# Substitutions in a minibinder against a bS18 acetyltransferase

The surface this binder covers is a set of strands carrying both hydrophobic and acidic side chains, bordered by a helix and by loops with aromatic and charged residues. It belongs to [ribosomal protein bS18]-alanine N-acetyltransferase from Oceanospirillaceae. Every structure and binding verdict here comes from computation rather than experiment.

Target sequence: MADTFADVELRRLQPEHLAEWLLIEKATFPDPWSEPQLAGFLEKTRYQCFGLFQLNRLLAFCVFTTVLDEAELLQIAVTPAEQGRRLANQLFLLAAEKLEAENIHRILLEVRVSNTPAVQLYKRLGFSEDGVRKGYYPTTAGREDALLMSFSF

Starting 68-residue minibinder: MTRFKWDPNNADDGLYLVDRVLRVAKTAEQVEREVRKIKEELKDSPLFQKIMTEERIQELVKEWKESQ

Folding the sequences together gives this model.
């Protein structure tokens, strides 16, 4: 399995990155976070916001929230033009290394059971299925289950 | 990837964080300290402040101790 990008760099997101971050957010999610919400994540130490950069361009980002020695992955996304190049894999592994250095021993997430691409990504990253929360997510037709997954260092 | 809507200033997400503290904490001191951090982080959420009073924090600590 080959890395299709050389010389990418993990950085913590800063206020000067908000415009690029918002563009990826809007391009990736049907109900995107707003710029004030992104700024809110940067203002609070509870949130760890990482970006994967190449030639000073933001290609991908992820956001975690932390409680004691556990983190929860809230979002991970790659700008559409760069998808399919395993950048989410690189981003997660580099971010996880930083979290482990800060005494995080487990990373949790919740994902719609129907979101097969995300579930497959998380399995490839080493997440295990922990359980299901019945009817957690609203849908147009009713409710959908959440798959609970965790990654242990 | 479809996400659940997280908002760092939303009271419901603040209550979710409190619930996580109660599940992850190993000591009563951790419970009180972490809930107070969440309360300070959400100081601009009137709904959260109305729910998470000093009295409520003490109740959560007591309930946590009794459940151990």
């Amino acid at each position: 399995m080959a890395d299709t990008f050389a010389d990418v760099e993990l950085r913590r997101l800063q206020p000067e990155h908000l415009a690029e971050w918002l563009l990826i957010e809007k391009a990736t999610f049907p109900d995107p976070w707003s710029e004030p919400q992104l700024a809110g994540f940067l203002e609070k130490t509870r949130y760890q916001c990482f970006g994967l950069f190449q030639l000073n361009r933001l290609l991908a980002f992820c956001v975690f929230t932390t409680v004691l020695d556990e983190a929860e992955l809230l979002q991970i996304a790659v700008t559409p033009a760069e998808q399919g190049r395993r950048l989410a894999n690189q981003l997660f592994l580099l971010a996880a290394e930083k979290l482990e250095a800060e005494n995080i021993h487990r990373i949790l997430l919740e994902v719609r059971v129907s979101n097969t691409p995300a579930v497959q990504l998380y399995k490839r990253l080493g997440f295990s299925e922990d359980g299901v929360r019945k009817g957690y997510y609203p849908t147009t037709a009713g409710r959908e289950d959440a798959l609970l997954m965790s990654f242990s260092f | 990837m479809t996400r659940f809507k997280w908002d760092p200033n939303n009271a419901d997400d603040g209550l979710y964080l409190v619930d996580r503290v109660l599940r992850v904490a190993k000591t009563a001191e951790q419970v009180e300290r972490e809930v107070r951090k969440i309360k300070e982080e959400l100081k601009d959420s009137p709904l959260f402040q109305k729910i998470m009073t000093e009295e409520r924090i003490q109740e959560l600590v007591k309930e946590w101790k009794e459940s151990q």

Each design is built on and compared with the parent, meaning the best design so far. All substitutions are in the binder.

## Design 1: W6F and K37E

Binder Trp6 sits against target Phe41, Tyr47, Thr65 and Leu74 and hydrogen bonds to Tyr47, while binder Lys37 grazes target Arg46. The pair likely makes the binder neither tighter nor looser in prediction, so the parent stays.

Phe6 keeps most of the packing but loses Thr65 and the Tyr47 hydrogen bond, and Glu37 forms a salt bridge with Arg46. The effects may cancel, or both may be small.

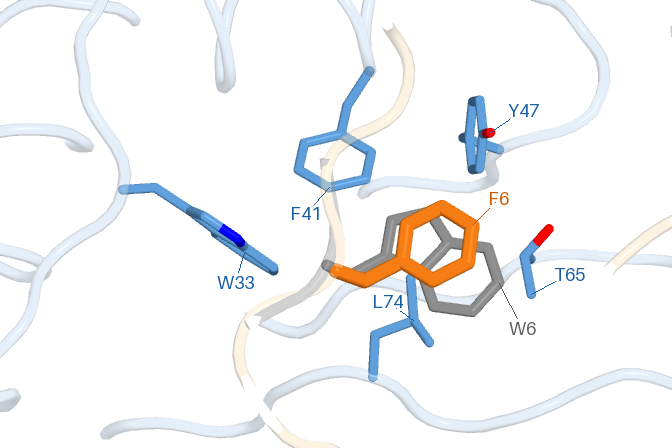
W6F beside target Trp33, Phe41, Tyr47 and Leu74, with the old side chain gray, the new one orange and target residues blue. The close-ups each come from a single predicted structure, whose polar contacts are dashed; the text follows the consensus of the predictions, so the two can differ.

## Design 2: L17V and E41G

Binder Leu17 in helix 1 and Glu41 in helix 2 both touch target Arg46, the glutamate through a salt bridge. Bottom line on these substitutions: much poorer predicted binding.

Val17 hardly reaches Arg46, and Gly41 keeps only a backbone hydrogen bond to target Lys44. Stripping both packing and a countercharge from the arginine is the probable cost.

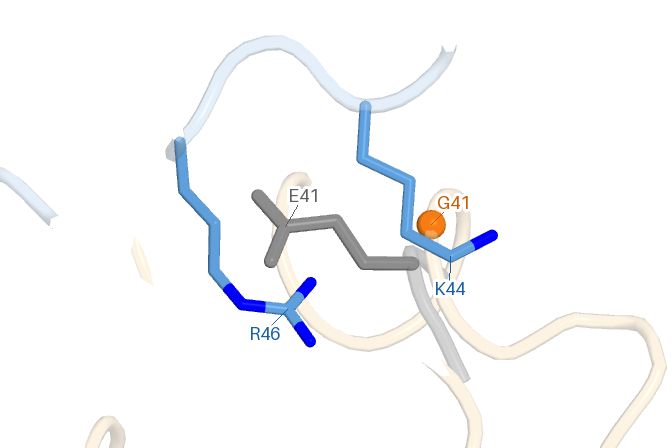
E41G with target Lys44 and Arg46.

## Design 3: Y16L, R20Y and I38M

In helix 1, Tyr16 hydrogen bonds to target Glu72 and Glu110, and Arg20 lies across target Val67 and pairs with Glu72. Binder Ile38 brushes target Arg46. Following these substitutions, modelled binding is sharply reduced.

Leu16 loses steady contact, Tyr20 trades the salt bridge for a hydrogen bond to target Glu70, and Met38 leans on Arg46. The acidic patch probably misses its polar partners.

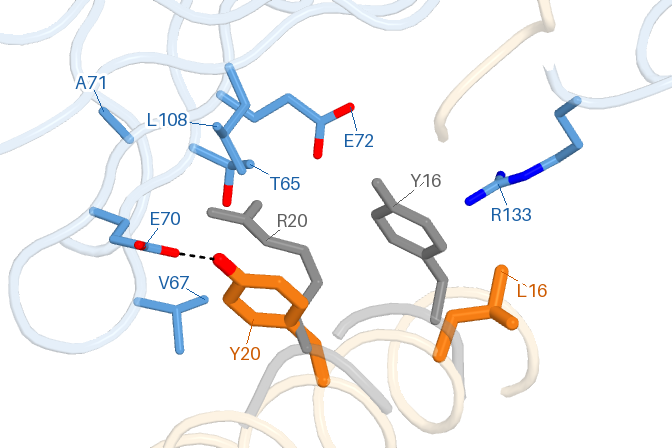
R20Y and Y16L near target Val67, Glu70 and Glu72.

## Design 4: R3L, R20K and V24P

Binder Arg3 has no lasting contact, Arg20 pairs with target Glu72, and binder Val24 rests on target Leu68 and Glu70. With these installed, the binder is expected to prove far inferior.

The complex cannot be modelled reliably. Proline may disrupt helix 1, so this says little about lysine alone.

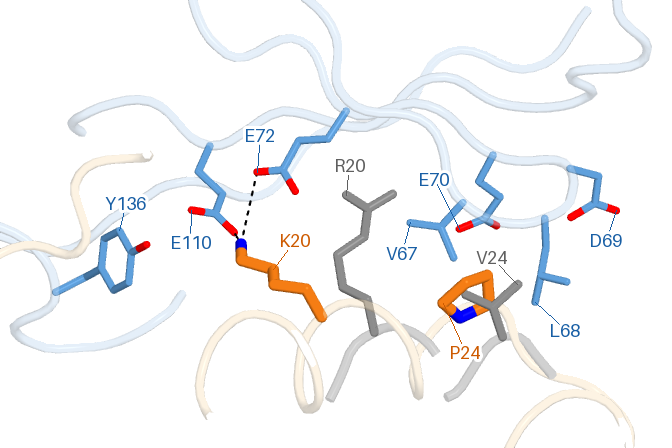
R20K and V24P near target Val67, Leu68, Glu70 and Glu72.

## Design 5: T2P and R3P

Neither Thr2 nor Arg3, in the binder's N-terminal loop, touches the target consistently. The prediction flags this pair as probably indistinguishable from the parent, and it is not kept.

Pro3 settles against target Tyr136 and Tyr137, and the binder's Met1 backbone bonds to Tyr137. Binder Phe4 loses that tyrosine and Asp7 loses its hydrogen bond to target Gln37, which suggests an even trade.

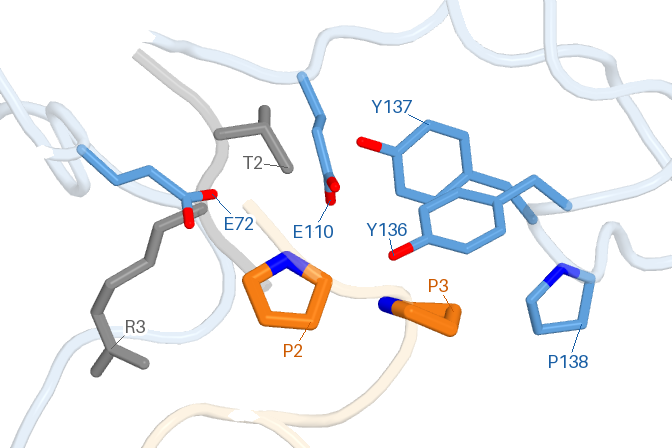
R3P and T2P near target Glu110, Tyr136 and Tyr137, with the old binder overlaid on the new pose.

## Design 6: Y16E and R20P

Binder Tyr16 and Arg20 both engage target Glu72, and the tyrosine also reaches target Glu110. By computation, these substitutions likely make a far looser binder than the parent.

No dependable placement emerges. Plausibly, glutamate repels the acidic patch while proline removes the salt bridge and distorts the helix.

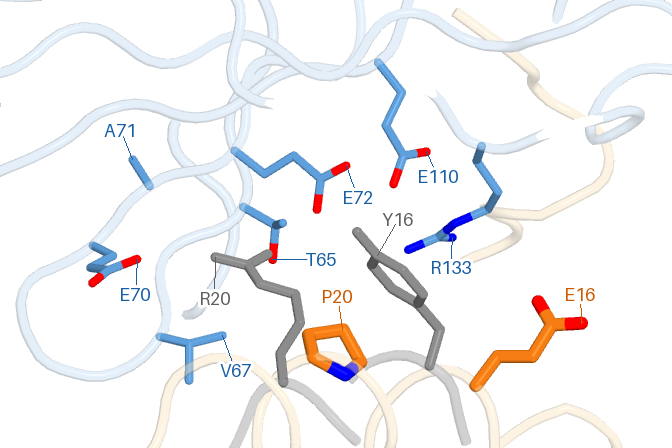
R20P and Y16E near target Val67, Glu72 and Glu110.

## Design 7: R20N and I38Y

Binder Arg20 contacts target Val67 and Glu72, while binder Ile38 sits at the edge of target Arg46. The predicted bottom line is much poorer binding.

The binding mode is uncertain. Short, neutral asparagine cannot replace a salt bridge, and tyrosine may add crowding.

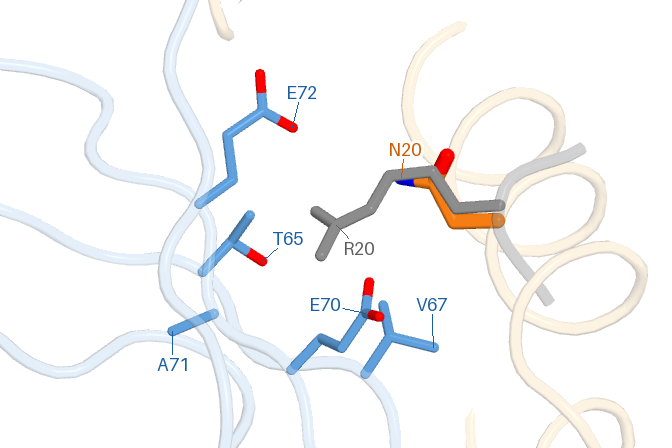
R20N with target Val67, Glu70 and Glu72.

## Design 8: R3G and E34D

Binder Arg3 has no stable partner, and Glu34 in helix 2 lies against target Leu68. Following the two substitutions, computed binding is greatly reduced.

Asp34 still meets Leu68 and Gly3 remains free, so the contacts do not explain the drop.

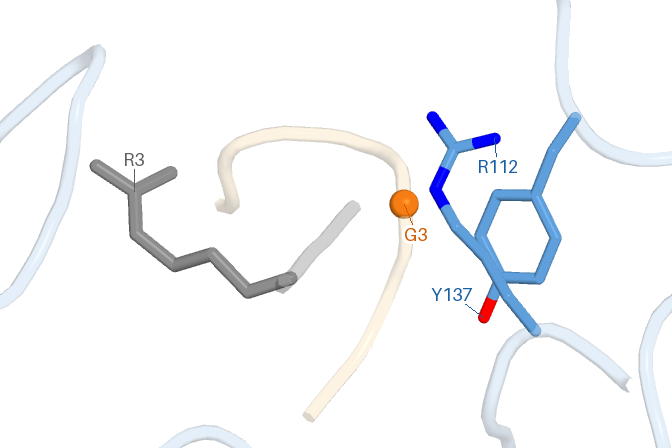
R3G near target Arg112 and Tyr137, with the old binder overlaid on the new pose.

## Design 9: M1Q, W6F and E66A

Binder Met1 touches target Gln75, and Trp6 occupies the patch around target Phe41 and Tyr47. Glu66, in binder helix 4, lies outside the interface. With all three installed, the binder is predicted to be superior, and it becomes the parent.

Gln1 makes only glancing contacts, Ala66 has no steady ones, and Phe6 packs as in design 1. Elsewhere, binder Lys26 gains a salt bridge to target Asp69, and helix 2 adds packing against target Lys44 and Arg46. Better overall seating may be the reason, but no single substitution can take credit.

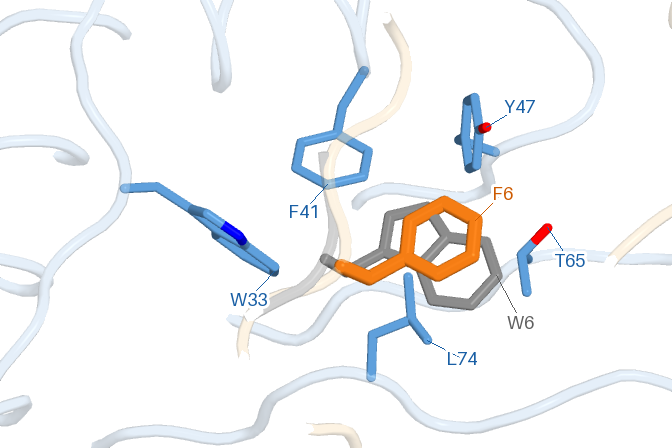
W6F among target Trp33, Phe41, Tyr47, Thr65 and Leu74.

## Design 10: F4L and R20I

Binder Phe4 nestles against target Tyr136, Tyr137 and Pro138, and Arg20 still pairs with target Glu72. The model flags this design as probably much looser than the new parent.

Of that packing, Leu4 retains only Tyr136, though it gains a backbone hydrogen bond with target Leu74. Ile20 keeps target Val67 without the salt bridge, suggesting that hydrophobic contact alone is insufficient there.

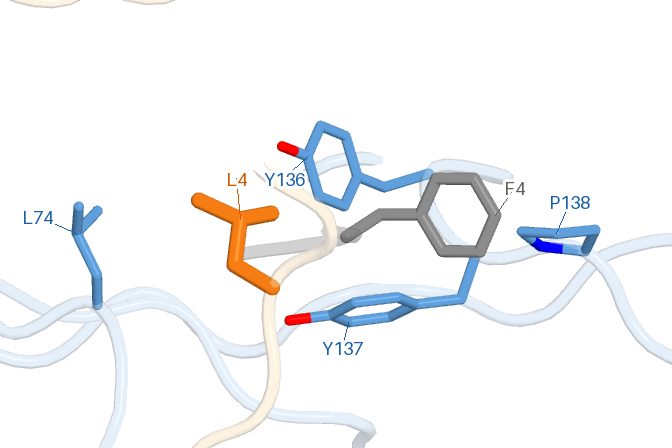
F4L with target Leu74, Tyr136, Tyr137 and Pro138.

## Design 11: F4V and E41W

Binder Phe4 contacts the target's Tyr136 loop, while binder Glu41 holds target Lys44 and Arg46. These substitutions likely make the modelled binder far looser.

There is no trustworthy pose to inspect. Valine may be too short for the loop, and tryptophan gives up the charge pairing.

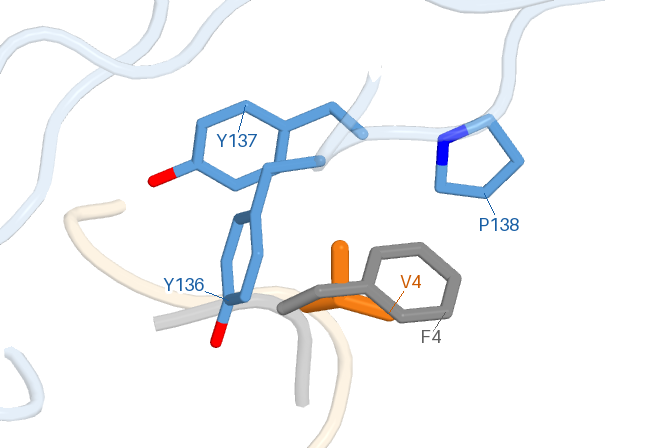
F4V beside target Tyr136, Tyr137 and Pro138.

## Design 12: I38W and E41Y

Binder Ile38 and Glu41 both press against target Arg46, with Glu41 supplying a salt bridge. Bottom line on this pair: far poorer expected binding.

The prediction cannot place the binder with confidence. Two large aromatics plausibly crowd the arginine while removing an acidic partner.

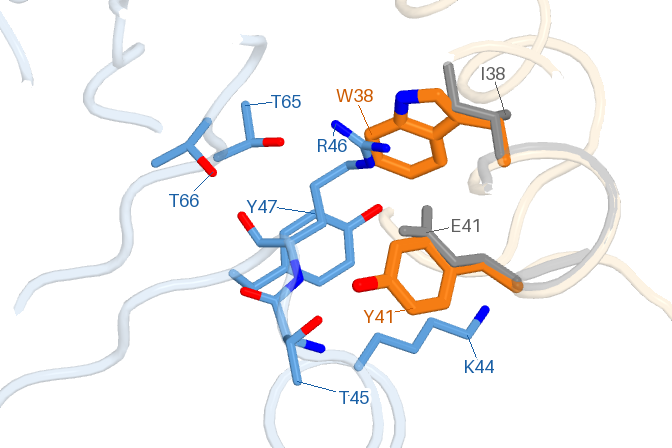
E41Y and I38W near target Lys44, Arg46 and Tyr47, with the variant overlaid on the parent's pose.

## Design 13: T2W, R3W and E34V

Binder Thr2 and Arg3 skim the target around Leu74, and binder Glu34 now bridges to target Arg46 as well as touching Leu68. Following these substitutions, predicted binding falls steeply.

The new contacts are unresolved. Bulk at the N-terminus, the lost acid, or both could be responsible.

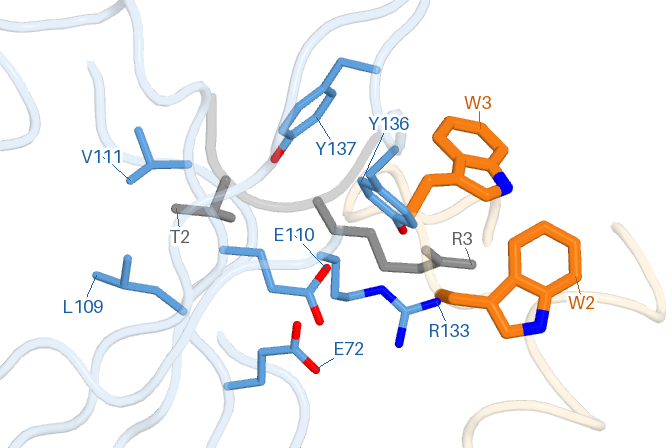
T2W and R3W near target Glu110, Tyr136 and Tyr137, with the variant overlaid on the parent's pose.

## Design 14: L17R and A25L

Binder Leu17 lies against target Arg46, and Ala25, just after helix 1, lightly meets target Leu68. With these in place, the binder is expected to be greatly inferior.

No convincing complex results. Placing one arginine beside another may cause repulsion, although Leu25 could also contribute.

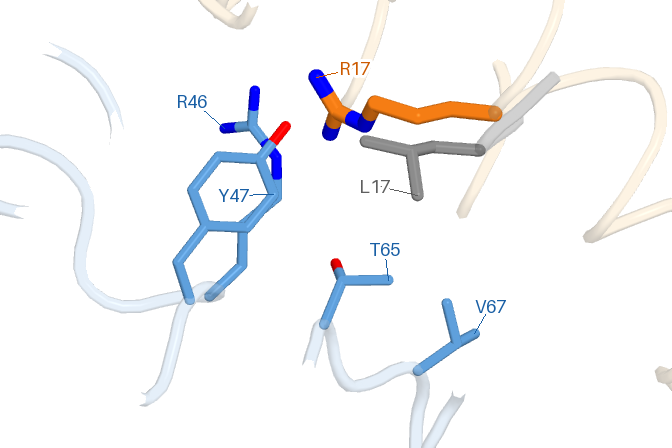
L17R with target Arg46, Tyr47, Thr65 and Val67.

## Design 15: T2P and S45N

Binder Thr2 loosely contacts target residues including Leu74, Gln75 and Glu110, while Ser45, in a binder loop, has no steady partner. This pair is flagged as probably tighter in prediction and is carried forward.

Pro2 rests on Gln75, binder Arg3 gains a salt bridge to Glu110, and Asn45 stays unengaged. Proline may help organize the loop. Its neutral showing in design 5 came with a different parent and without Arg3, so any benefit may depend on context.

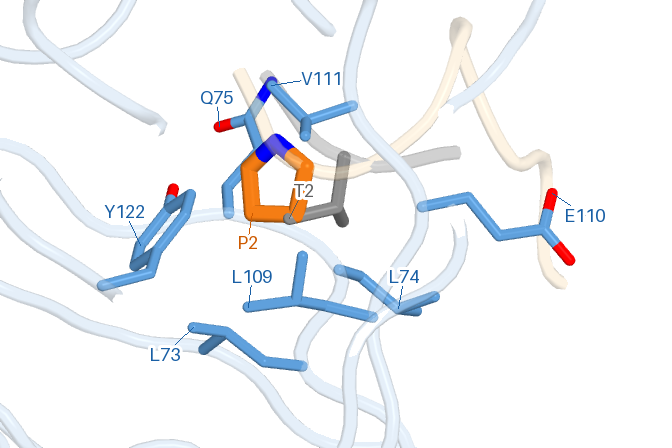
T2P near target Leu74, Gln75 and Glu110.

## Design 16: D13T and K37A

Asp13 in binder helix 1 makes no regular contact, and Lys37 just reaches target Arg46. The pair is computed to be favorable for binding and is kept.

Thr13 grazes target Tyr47, and Ala37 remains marginal. Binder Gln1 gains backbone hydrogen bonds to target Glu110 and Tyr137, while binder Arg3 loses its salt bridge and a hydrogen bond to target Tyr136. Removing a positive charge near Arg46 may help, though design 1 also removes it without a net gain.

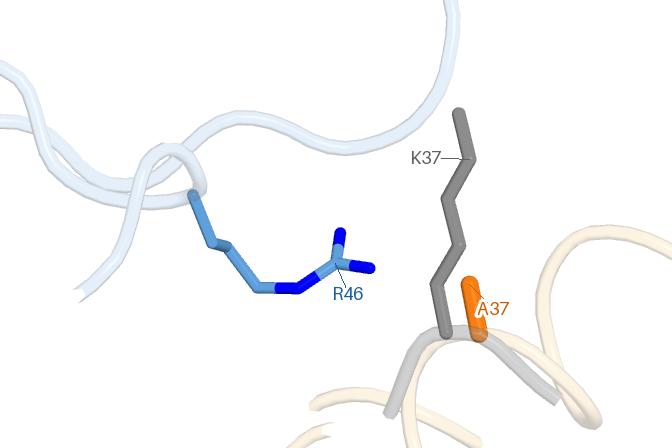
K37A beside target Arg46.

## The resulting binder

Design 16 is the best overall, with predicted binding far better than the start. It carries M1Q, T2P, W6F, D13T, K37A, S45N and E66A.

Final sequence: QPRFKFDPNNADTGLYLVDRVLRVAKTAEQVEREVRAIKEELKDNPLFQKIMTEERIQELVKEWKASQ

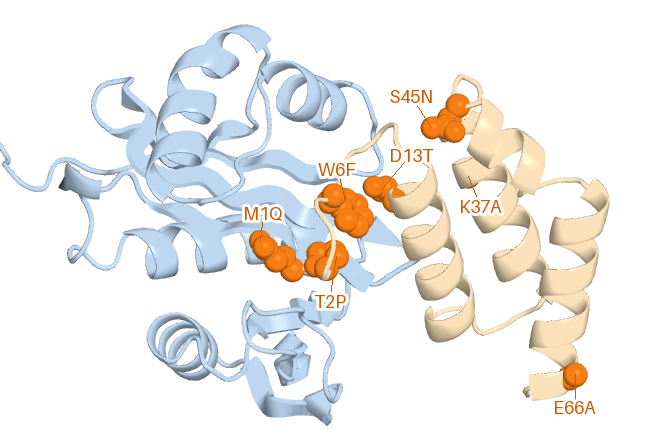
The final complex, with the target pale blue, the binder pale orange and side chains that differ from the start as orange spheres.

## What this target wants

The predictions favor polar partners for the target's acidic strands. Binder Tyr16 hydrogen bonds to target Glu72 and Glu110, and binder Arg20 pairs with target Glu72 or, in the final model, Glu70. Around target Arg46, they favor acids at binder positions 34 and 41, with leucine at 17. Every design altering one of these positions fares much worse, although each also carries other substitutions.

Nonpolar contact comes from binder Val21 and Val24 over target Val67 and Leu68, and from an aromatic at binder position 6 plus Pro8 around target Tyr47. Proline suits position 2. Phe4 is prudent to keep because both designs shrinking it suffer, even though it is not a main contact in the final model.

The predictions argue against proline in helix 1, large aromatics at positions 2, 3, 38 and 41, an acid at 16 and a positive charge at 17. Each of these warnings rests on combined substitutions.